# Side-chain replacements in a nanobody directed at a peptidylprolyl isomerase

Target, a peptidylprolyl isomerase: MGVNVQHHEEGTGAQPTPGQTVTIDYTGYLKDESKPDNKGNKFDSSIGRGDFVTKIGVGQVIKGWDEGVVQMKVGGKATLEISSDYGYGARGFPGHIPPNSDLIFDVHLKNVQ

Starting nanobody, numbered sequentially along the chain: QVQLQESGGGLVQPGGSLRLSCAASGFIDRLLLMYWVRQAPGEGREWVSVINLDDGSTYYADSVKGRFTIARDNVKNTLYLLMDSLKSDDTAVYYCAAVPNLLRPESRSVHWGQGTQVTVSS

Co-folded model of the target and the binder:
């Protein structure tokens, strides 16, 4: 349970601390162990919609992001594996994310400020 | 922030039709999903239909499949719900809701309109 961070590129910049504002490019998938890299259906992405900007570590995003992104450095790229209780839990997101869905996010941390 | 204004509700007889509209304004260019959600008196909110603005896919709750159609006019930034074959149990306040992304906790990821009343009775 929780979040597992698999770093693909370790960034050389600052590591975020709780309360800082991060700029992130991401793609999210439902976890599906029958698929390559456990990546099932894509449910969200910043691609084509501009980078996502948020305060991190303070409950403005799902728990898996709050705990996973603070482990990264600016310039880094990682895959976050997020258990459902660190995502949207038993409720899911009706018509879009099923109940009890584990999530996979590819994340590029572009800035912290 | 996104602002949503519903319209088109009213009184209609069983078997009748209505078209609801939801005008979206504000910071709408980053929306991922738009929903129609309804709430009957004394009940919780029930999702009705959703459209994914990235790929245009649509989904419906079982209670309305084959009777309701969700559609979007990208030029006017307006969401529609075409309701056919209305039944008395479709009586509810109908809300438009917008979801910019699926990263925020559920309560903070949804922007709601004020609602429009639909009443189906003879």
């Amino acid at each position: 349970m929780g979040v597992n961070v698999q770093h693909h590129e370790e960034g050389t910049g600052a590591q975020p601390t709780p309360g800082q504002t991060v700029t992130i490019d991401y793609t999210g998938y439902l976890k599906d162990e029958s698929k390559p890299d456990n990546k099932g259906n894509k449910f969200d992405s910043s691609i084509g919609r501009g980078d996502f900007v948020t305060k991190i570590g303070v409950g403005q995003v799902i728990k898996g992001w709050d705990e996973g992104v603070v482990q990264m450095k600016v310039g880094g790229k990682a895959t976050l594996e997020i258990s459902s209780d660190y995502g949207y839990g038993a409720r899911g997101f009706p018509g879009h994310i099923p109940p009890n869905s584990d999530l996979i996010f590819d994340v590029h941390l572009k800035n912290v400020q | 922030q996104v602002q949503l204004q519903e319209s088109g509700g009213g009184l209609v007889q069983p078997g009748g039709s209505l078209r609801l509209s939801c005008a979206a304004s504000g910071f709408i260019d980053r929306l991922l999903l738009m929903y129609w959600v309804r709430q009957a008196p004394g009940e919780g909110r029930e999702w009705v239909s959703v459209i994914n603005l990235d790929d245009g896919s649509t989904y419906y709750a079982d209670s309305v499949k084959g009777r309701f159609t969700i559609a979007r006019d990208n030029v006017k930034n307006t969401l529609y719900l075409l309701m056919d074959s209305l039944k008395s149990d479709d009586t509810a306040v109908y809300y438009c809701a917008a979801v910019p992304n699926l990263l925020r906790p559920e309560s903070r990821s949804v922007h709601w309109g004020q609602g429009t009343q639909v009443t189906v009775s003879s």

All structures and outcomes described here were computed from predictions of the binding interface, and none was measured.

## 1. Mutant L103P

Leu103, in the binder's CDR3 loop, lay among target residues Tyr26, Phe52, Trp65 and Phe105 and shared a backbone hydrogen bond with Ile62. L103P was predicted to be a large regression from the starting nanobody, which remained the working design. The mutant could not be placed reliably on the target, so no contacts were available to explain the loss.

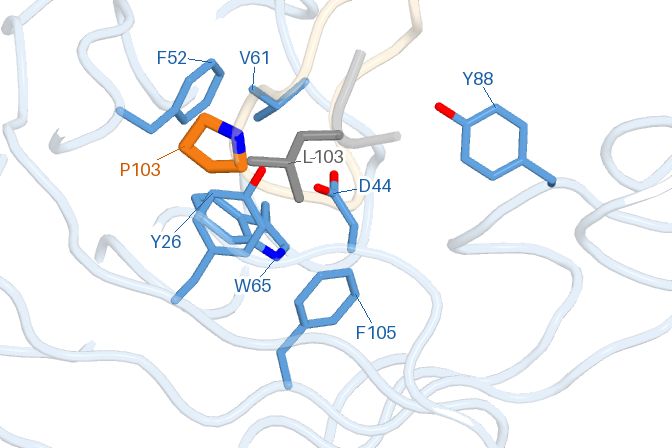
L103P laid onto the earlier pose near target Tyr26, Phe52 and Trp65, with the old side chain gray, the new one orange and target residues blue. In every panel, a dashed line is a polar contact in that particular model; the discussion ignores those that don't recur across predictions.

## 2. Mutant L33M

In CDR1, Leu33 rested against the target's His96. The L33M mutant was expected to bind less well and was set aside. Its binding geometry was uncertain, although a flexible methionine may have supported the histidine ring less firmly than branched leucine.

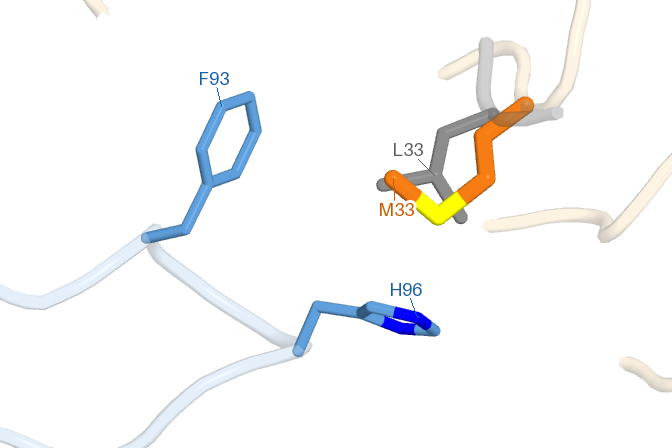
L33M beside target Phe93 and His96.

## 3. Mutant V110Y

Val110 of CDR3 touched the target's Phe93. Under V110Y, predicted affinity rose sharply, and the replacement entered the working design. Tyrosine kept the same partner, probably offering the phenyl ring a broader surface than valine had. Elsewhere, the backbone of binder Leu103 gained a hydrogen bond to target Tyr88, while binder Pro105 lost contact with target Gln60.

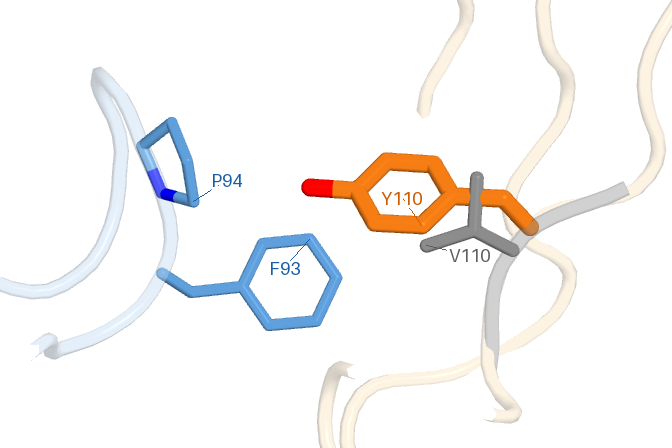
V110Y with target Phe93 and Pro94.

## 4. Mutant D29F/L103P

Binder Asp29 only grazed target Arg49, whereas Leu103 occupied the aromatic pocket, its backbone bonded to target Ile62 and Tyr88. The computed verdict on D29F/L103P was an improved binder, and both replacements were carried forward.

Phe29 remained peripheral. Pro103 kept target Tyr26, Phe52, Trp65 and the Ile62 bond but gave up Phe105 and the Tyr88 bond. Binder Arg104 gained a hydrogen bond to target Thr54, and Pro105 regained target Gln60. Proline is chemically plausible in a prolyl isomerase pocket, yet alone it had fared badly. Its effect may therefore have depended on Phe29, Tyr110 or both, and neither new replacement could be credited separately.

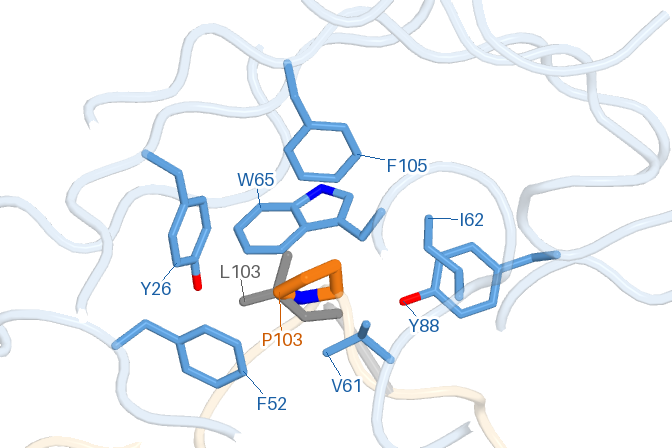
L103P among target Tyr26, Phe52, Ile62 and Trp65.

## 5. Mutant Y110L

The binder's Tyr110 lay against target Phe93. Y110L was modelled as a regression from the working design, so tyrosine stayed. Leucine found no lasting partner, and binder Glu106 lost its packing on target Pro94. Together with the valine comparison, this suggested that the position favored an aromatic ring over an aliphatic group.

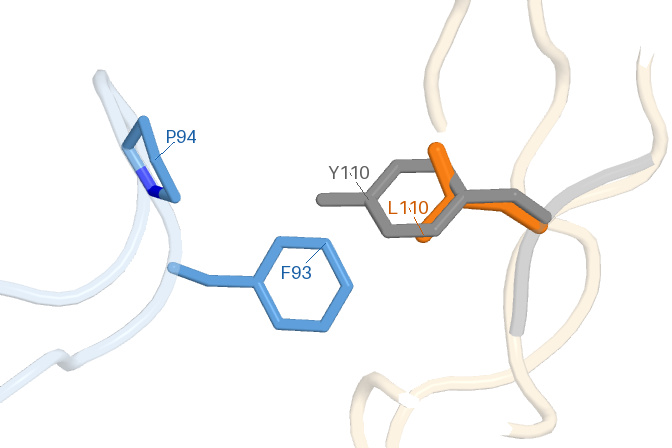
Y110L near target Phe93 and Pro94.

## 6. Mutant V99R/R104L

Binder Val99 contacted target Phe93. Binder Arg104 lay along target Phe52 and formed hydrogen bonds with Thr54, the backbones of Val53 and Gln60 and, through its own backbone, Tyr88. V99R/R104L was expected to bind far more weakly and was dropped. No dependable pose emerged. Placing a charge beside a phenyl ring and removing a hydrogen-bonding side chain could each have been costly, but their effects were not separated.

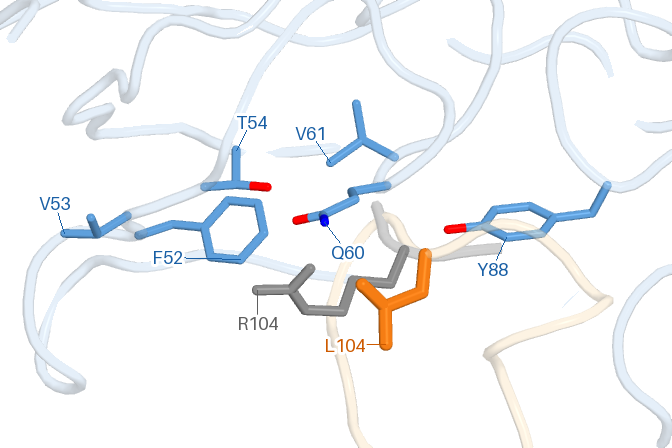
R104L with target Phe52, Val53, Thr54 and Gln60.

## 7. Mutant L102Y

Leu102 of CDR3 was surrounded by target Phe43, Asp44, Phe93, His96 and Ile97, with its backbone bonded to Asp44. Under L102Y, computed affinity fell steeply, and leucine was retained. Tyrosine touched only target Phe52, and binder Pro100 lost its backbone bond to target Arg49. The larger, hydroxyl-bearing ring probably did not fit the leucine site and displaced the loop.

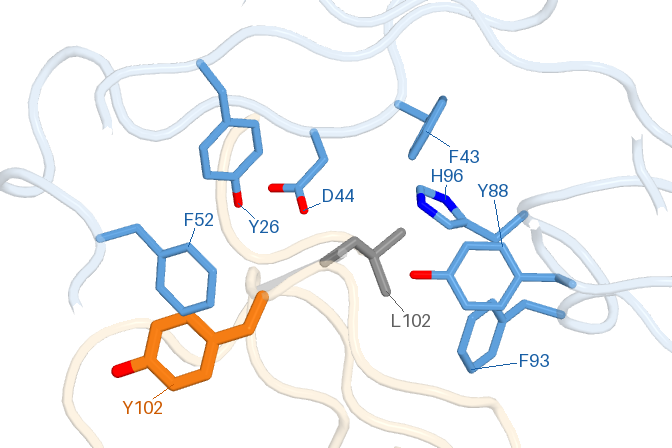
L102Y amid target Phe43, Asp44, Phe52, Phe93 and His96.

## 8. Mutant E106R

Binder Glu106 packed against target Phe93 and Pro94, and in the starting complex it had formed a salt bridge with Arg91. The predicted verdict on E106R was a severely impaired binder, and it was not adopted. Repulsion from target Arg91 was a plausible cause, although the mutant's placement was too uncertain to confirm it.

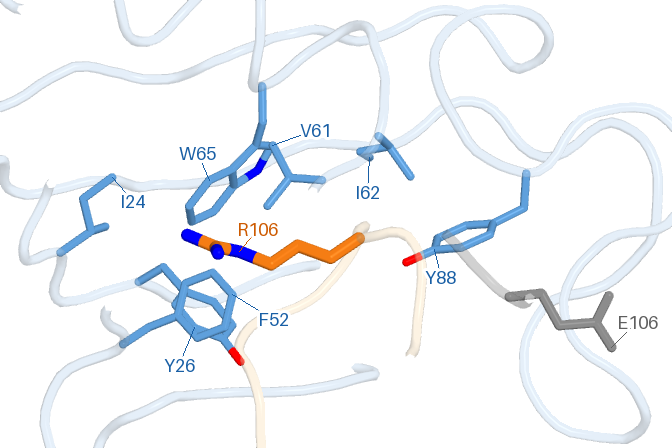
E106R laid onto the earlier pose, with target Tyr26, Phe52, Trp65 and Tyr88.

## 9. Mutant L33F

Binder Leu33 now touched both Phe93 and His96 of the target. L33F represented a large predicted regression, leaving the working design unchanged. Phenylalanine kept only His96, which binder Val50 also reached, and binder Arg104 lost its bond to target Thr54. Since methionine had also been unfavorable, leucine's shape seemed to matter beyond its hydrophobicity.

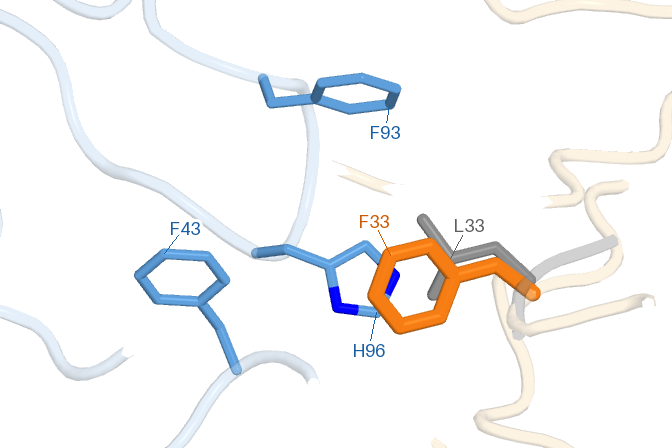
L33F beside target Phe43, Phe93 and His96.

## 10. Mutant N101L

Asn101 of CDR3 leaned on target Phe52. The N101L mutant was predicted to bind much less well and was discarded. Leucine preserved that contact, but the bond between binder Arg104 and target Thr54 disappeared. As the two side chains are similar in size, the loss may have reflected a need for the polar amide.

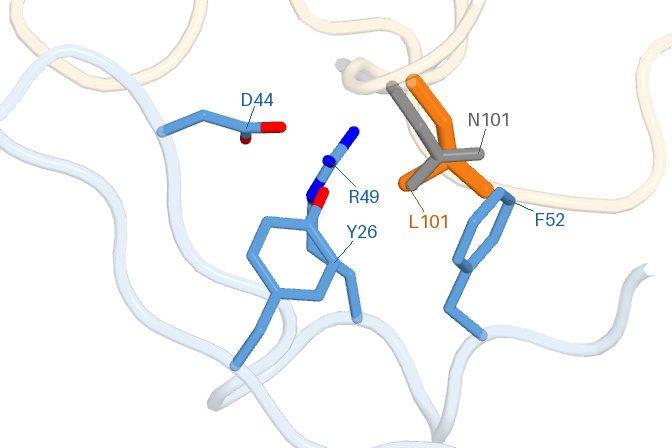
N101L with target Tyr26, Asp44, Arg49 and Phe52.

## 11. Mutant R30L

In the working design, Arg30 of CDR1 made only glancing contact with target Arg49. Under R30L, modelled affinity held about steady, and arginine was left in place. Leu30 formed a hydrogen bond to Arg49 through its backbone, an interaction that requires no particular side chain and might explain the tolerance.

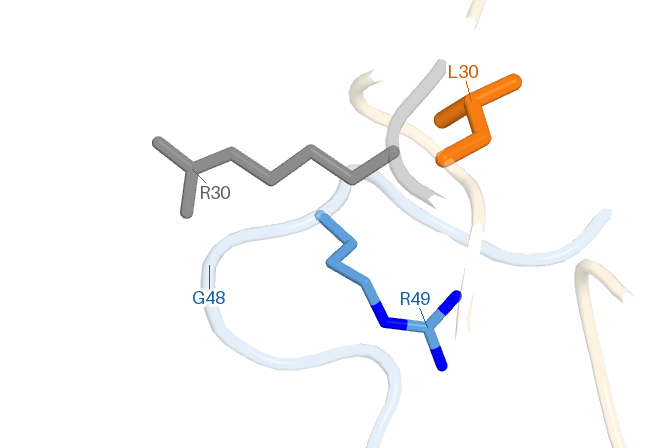
R30L next to target Gly48 and Arg49.

## 12. Mutant R104M

The side chain of binder Arg104 combined packing on target Phe52 with hydrogen bonds to Val53, Thr54 and Gln60. The computed verdict on R104M was an impaired binder, so arginine was kept. Methionine preserved the packing and the backbone bond to target Tyr88, but none of the side-chain bonds. It apparently substituted for arginine's hydrocarbon stem without replacing its guanidinium group.

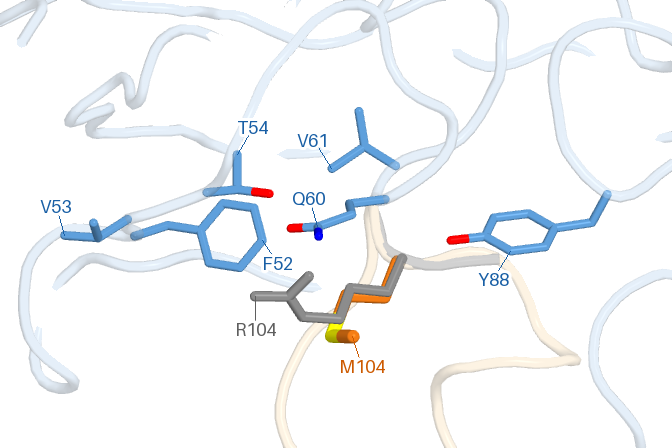
R104M alongside target Phe52, Val53, Thr54, Gln60 and Tyr88.

## 13. Mutant V50I/N101F

Val50 of CDR2 touched target Gly95, and binder Asn101 touched target Phe52. V50I/N101F was calculated to be a large regression, and neither replacement was kept. Ile50 retained its partner, while Phe101 spread across target Tyr26, Ser46, Arg49 and Phe52. However, binder Tyr35 and Trp47 lost their packing on target Pro94 and Gly95, respectively. Added bulk at either position may have shifted the nanobody away from that loop.

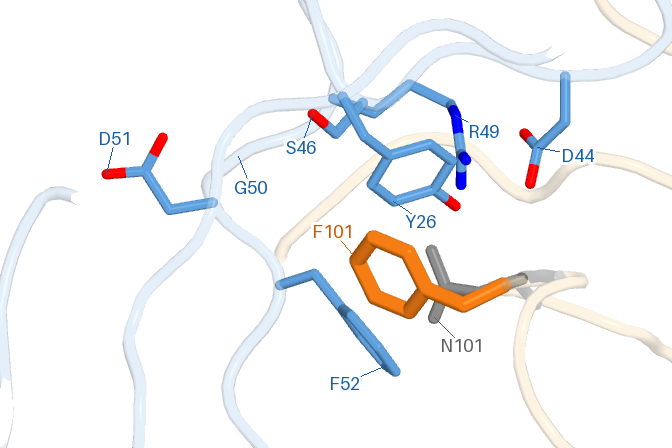
N101F among target Tyr26, Ser46, Arg49 and Phe52.

## 14. Mutant N101I

Binder Asn101, adjoining target Phe52, was next exchanged for isoleucine. N101I was expected to bind far more weakly and was rejected. The Phe52 contact survived, but binder Tyr35, Trp47 and Leu102 parted from target Phe93, Gly95 and Ile97, respectively. Every mutant with a nonpolar residue here had lost contacts elsewhere, suggesting that asparagine helped to position CDR3.

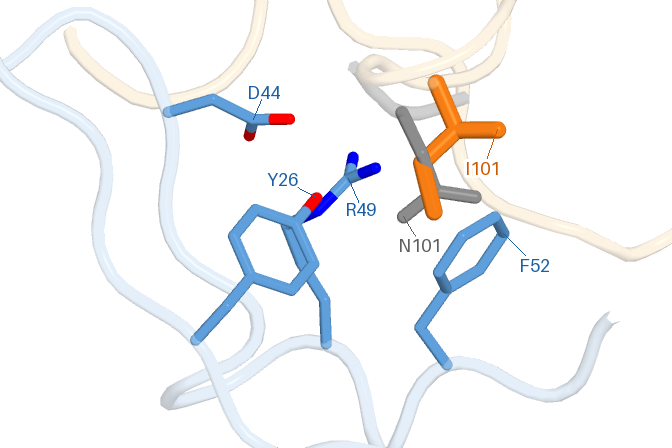
N101I near target Tyr26, Asp44, Arg49 and Phe52.

## 15. Mutant P100Q

Pro100 of CDR3 formed a backbone hydrogen bond to target Arg49. Under P100Q, predicted affinity went up, and glutamine joined the working design. Gln100 made the same bond and added no contact, but binder Asp54 no longer lay close to the like-charged target Asp44. Releasing the proline constraint may have let the interface relax and eased this repulsion.

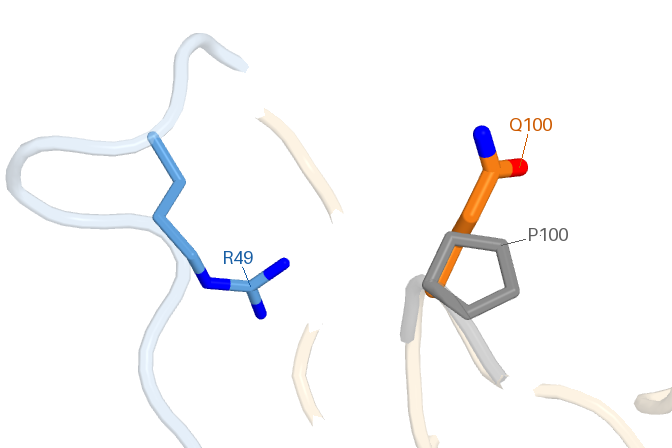
P100Q beside target Arg49.

## 16. Mutant S109M

Ser109 of CDR3 sat against target Phe93. The modelled verdict on S109M was a greatly impaired binder, and serine remained. Methionine still touched Phe93, and binder Arg108 gained packing on target Gln60, so the contacts did not account for the decline.

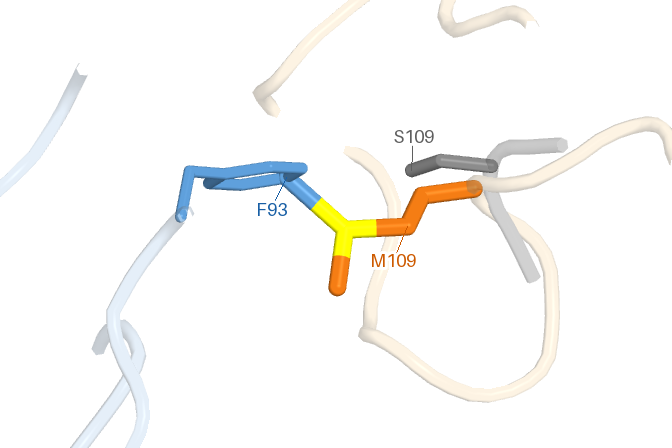
S109M with target Phe93.

## 17. Mutant L102H

Binder Leu102 now packed among target Phe43, Asp44, Tyr88, Phe93, His96 and Ile97, with backbone bonds to Asp44 and Tyr88. L102H was a large predicted regression from the working design and went no further. Histidine held no consistent contact, and binder Arg104 lost its bond to target Thr54. As with tyrosine, a flat, polar ring appeared ill suited to this largely hydrophobic site.

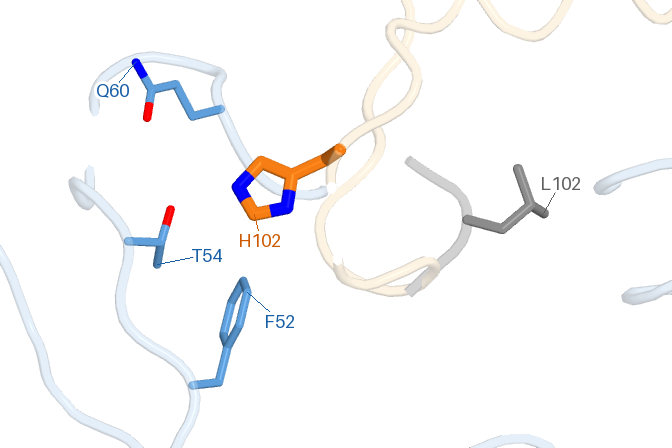
L102H, with the old binder laid onto the new pose near target Phe52, Thr54 and Gln60.

## 18. Mutant R30A/L33N

In CDR1, Arg30 bonded through its backbone to target Arg49, and Leu33 touched target Phe93 and His96. R30A/L33N was predicted to bind much less well, and both replacements were set aside. Ala30 kept the backbone bond. Asn33 gained a hydrogen bond to His96 but lost Phe93, and binder Val50 separated from target Gly95. The earlier single replacements made position 33 the likelier cause, although this pair could not establish it.

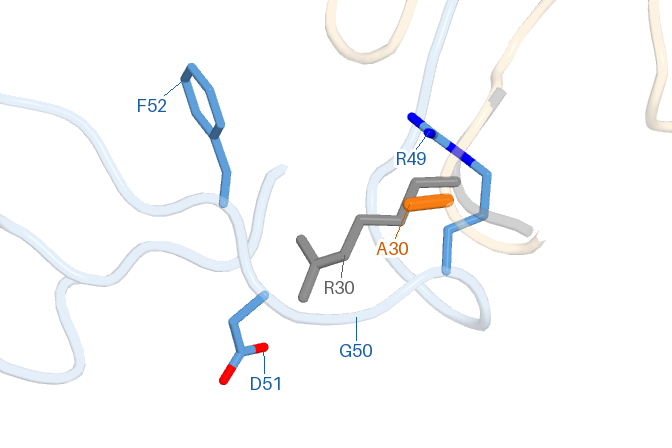
R30A near target Arg49, Gly50, Asp51 and Phe52.

## 19. Mutant P103F

Binder Pro103 sat among target Tyr26, Phe52 and Trp65, its backbone bonded to Ile62. Under P103F, computed affinity went down, and proline was retained. Phenylalanine preserved these interactions, reached target Thr54 and Val61, and added a backbone bond to Tyr88. However, binder Asn101 and Leu102 lost their hydrogen bonds to target Tyr26 and Tyr88, respectively, and binder Tyr59 left target Gly95. The larger ring probably filled the pocket at its neighbors' expense.

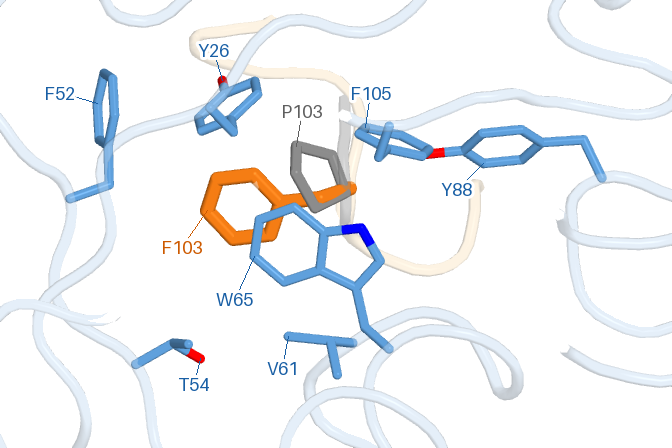
P103F among target Tyr26, Phe52, Thr54, Val61 and Trp65.

## The final design and the preferences of the target

The best design overall combined D29F/P100Q/L103P/V110Y. Its interface was modelled with confidence, and it was predicted to bind far better than the starting nanobody.

Final sequence: QVQLQESGGGLVQPGGSLRLSCAASGFIFRLLLMYWVRQAPGEGREWVSVINLDDGSTYYADSVKGRFTIARDNVKNTLYLLMDSLKSDDTAVYYCAAVQNLPRPESRSYHWGQGTQVTVSS

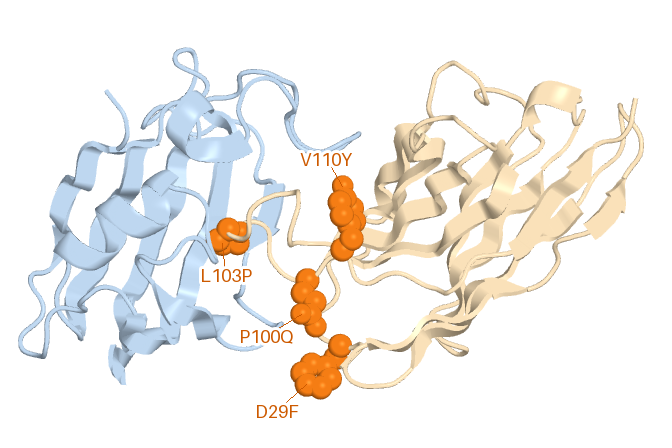
The whole final complex, with the target pale blue, the binder pale orange and the side chains that differ from the start as orange spheres.

The predictions favored an interface carried by binder positions 101 to 104. Position 101 was best served by a small amide able to bond to target Tyr26, and position 102 by a leucine fitted between target Phe43, Phe93, His96 and Ile97. At position 103, compact proline suited the aromatic pocket better than phenylalanine, although it was favorable only in designs that also carried Phe29 and Tyr110. Position 104 favored arginine, which both packed on target Phe52 and donated hydrogen bonds.

A second patch surrounded target Phe93. Here the preferred binder residues were an aromatic tyrosine at 110, leucine at 33, a small serine at 109 and glutamate at 106, opposite target Arg91. Binder positions 30 and 100 acted through the backbone and allowed change, with leucine tolerated at the first and glutamine preferred to proline at the second.

The predictions argued against polar rings at 102, nonpolar residues at 101 or 104, charge reversal at 106, and longer or bulkier side chains at 33 and 109. They gave little reason to add local contacts where doing so disturbed the packing and hydrogen bonds of neighboring residues.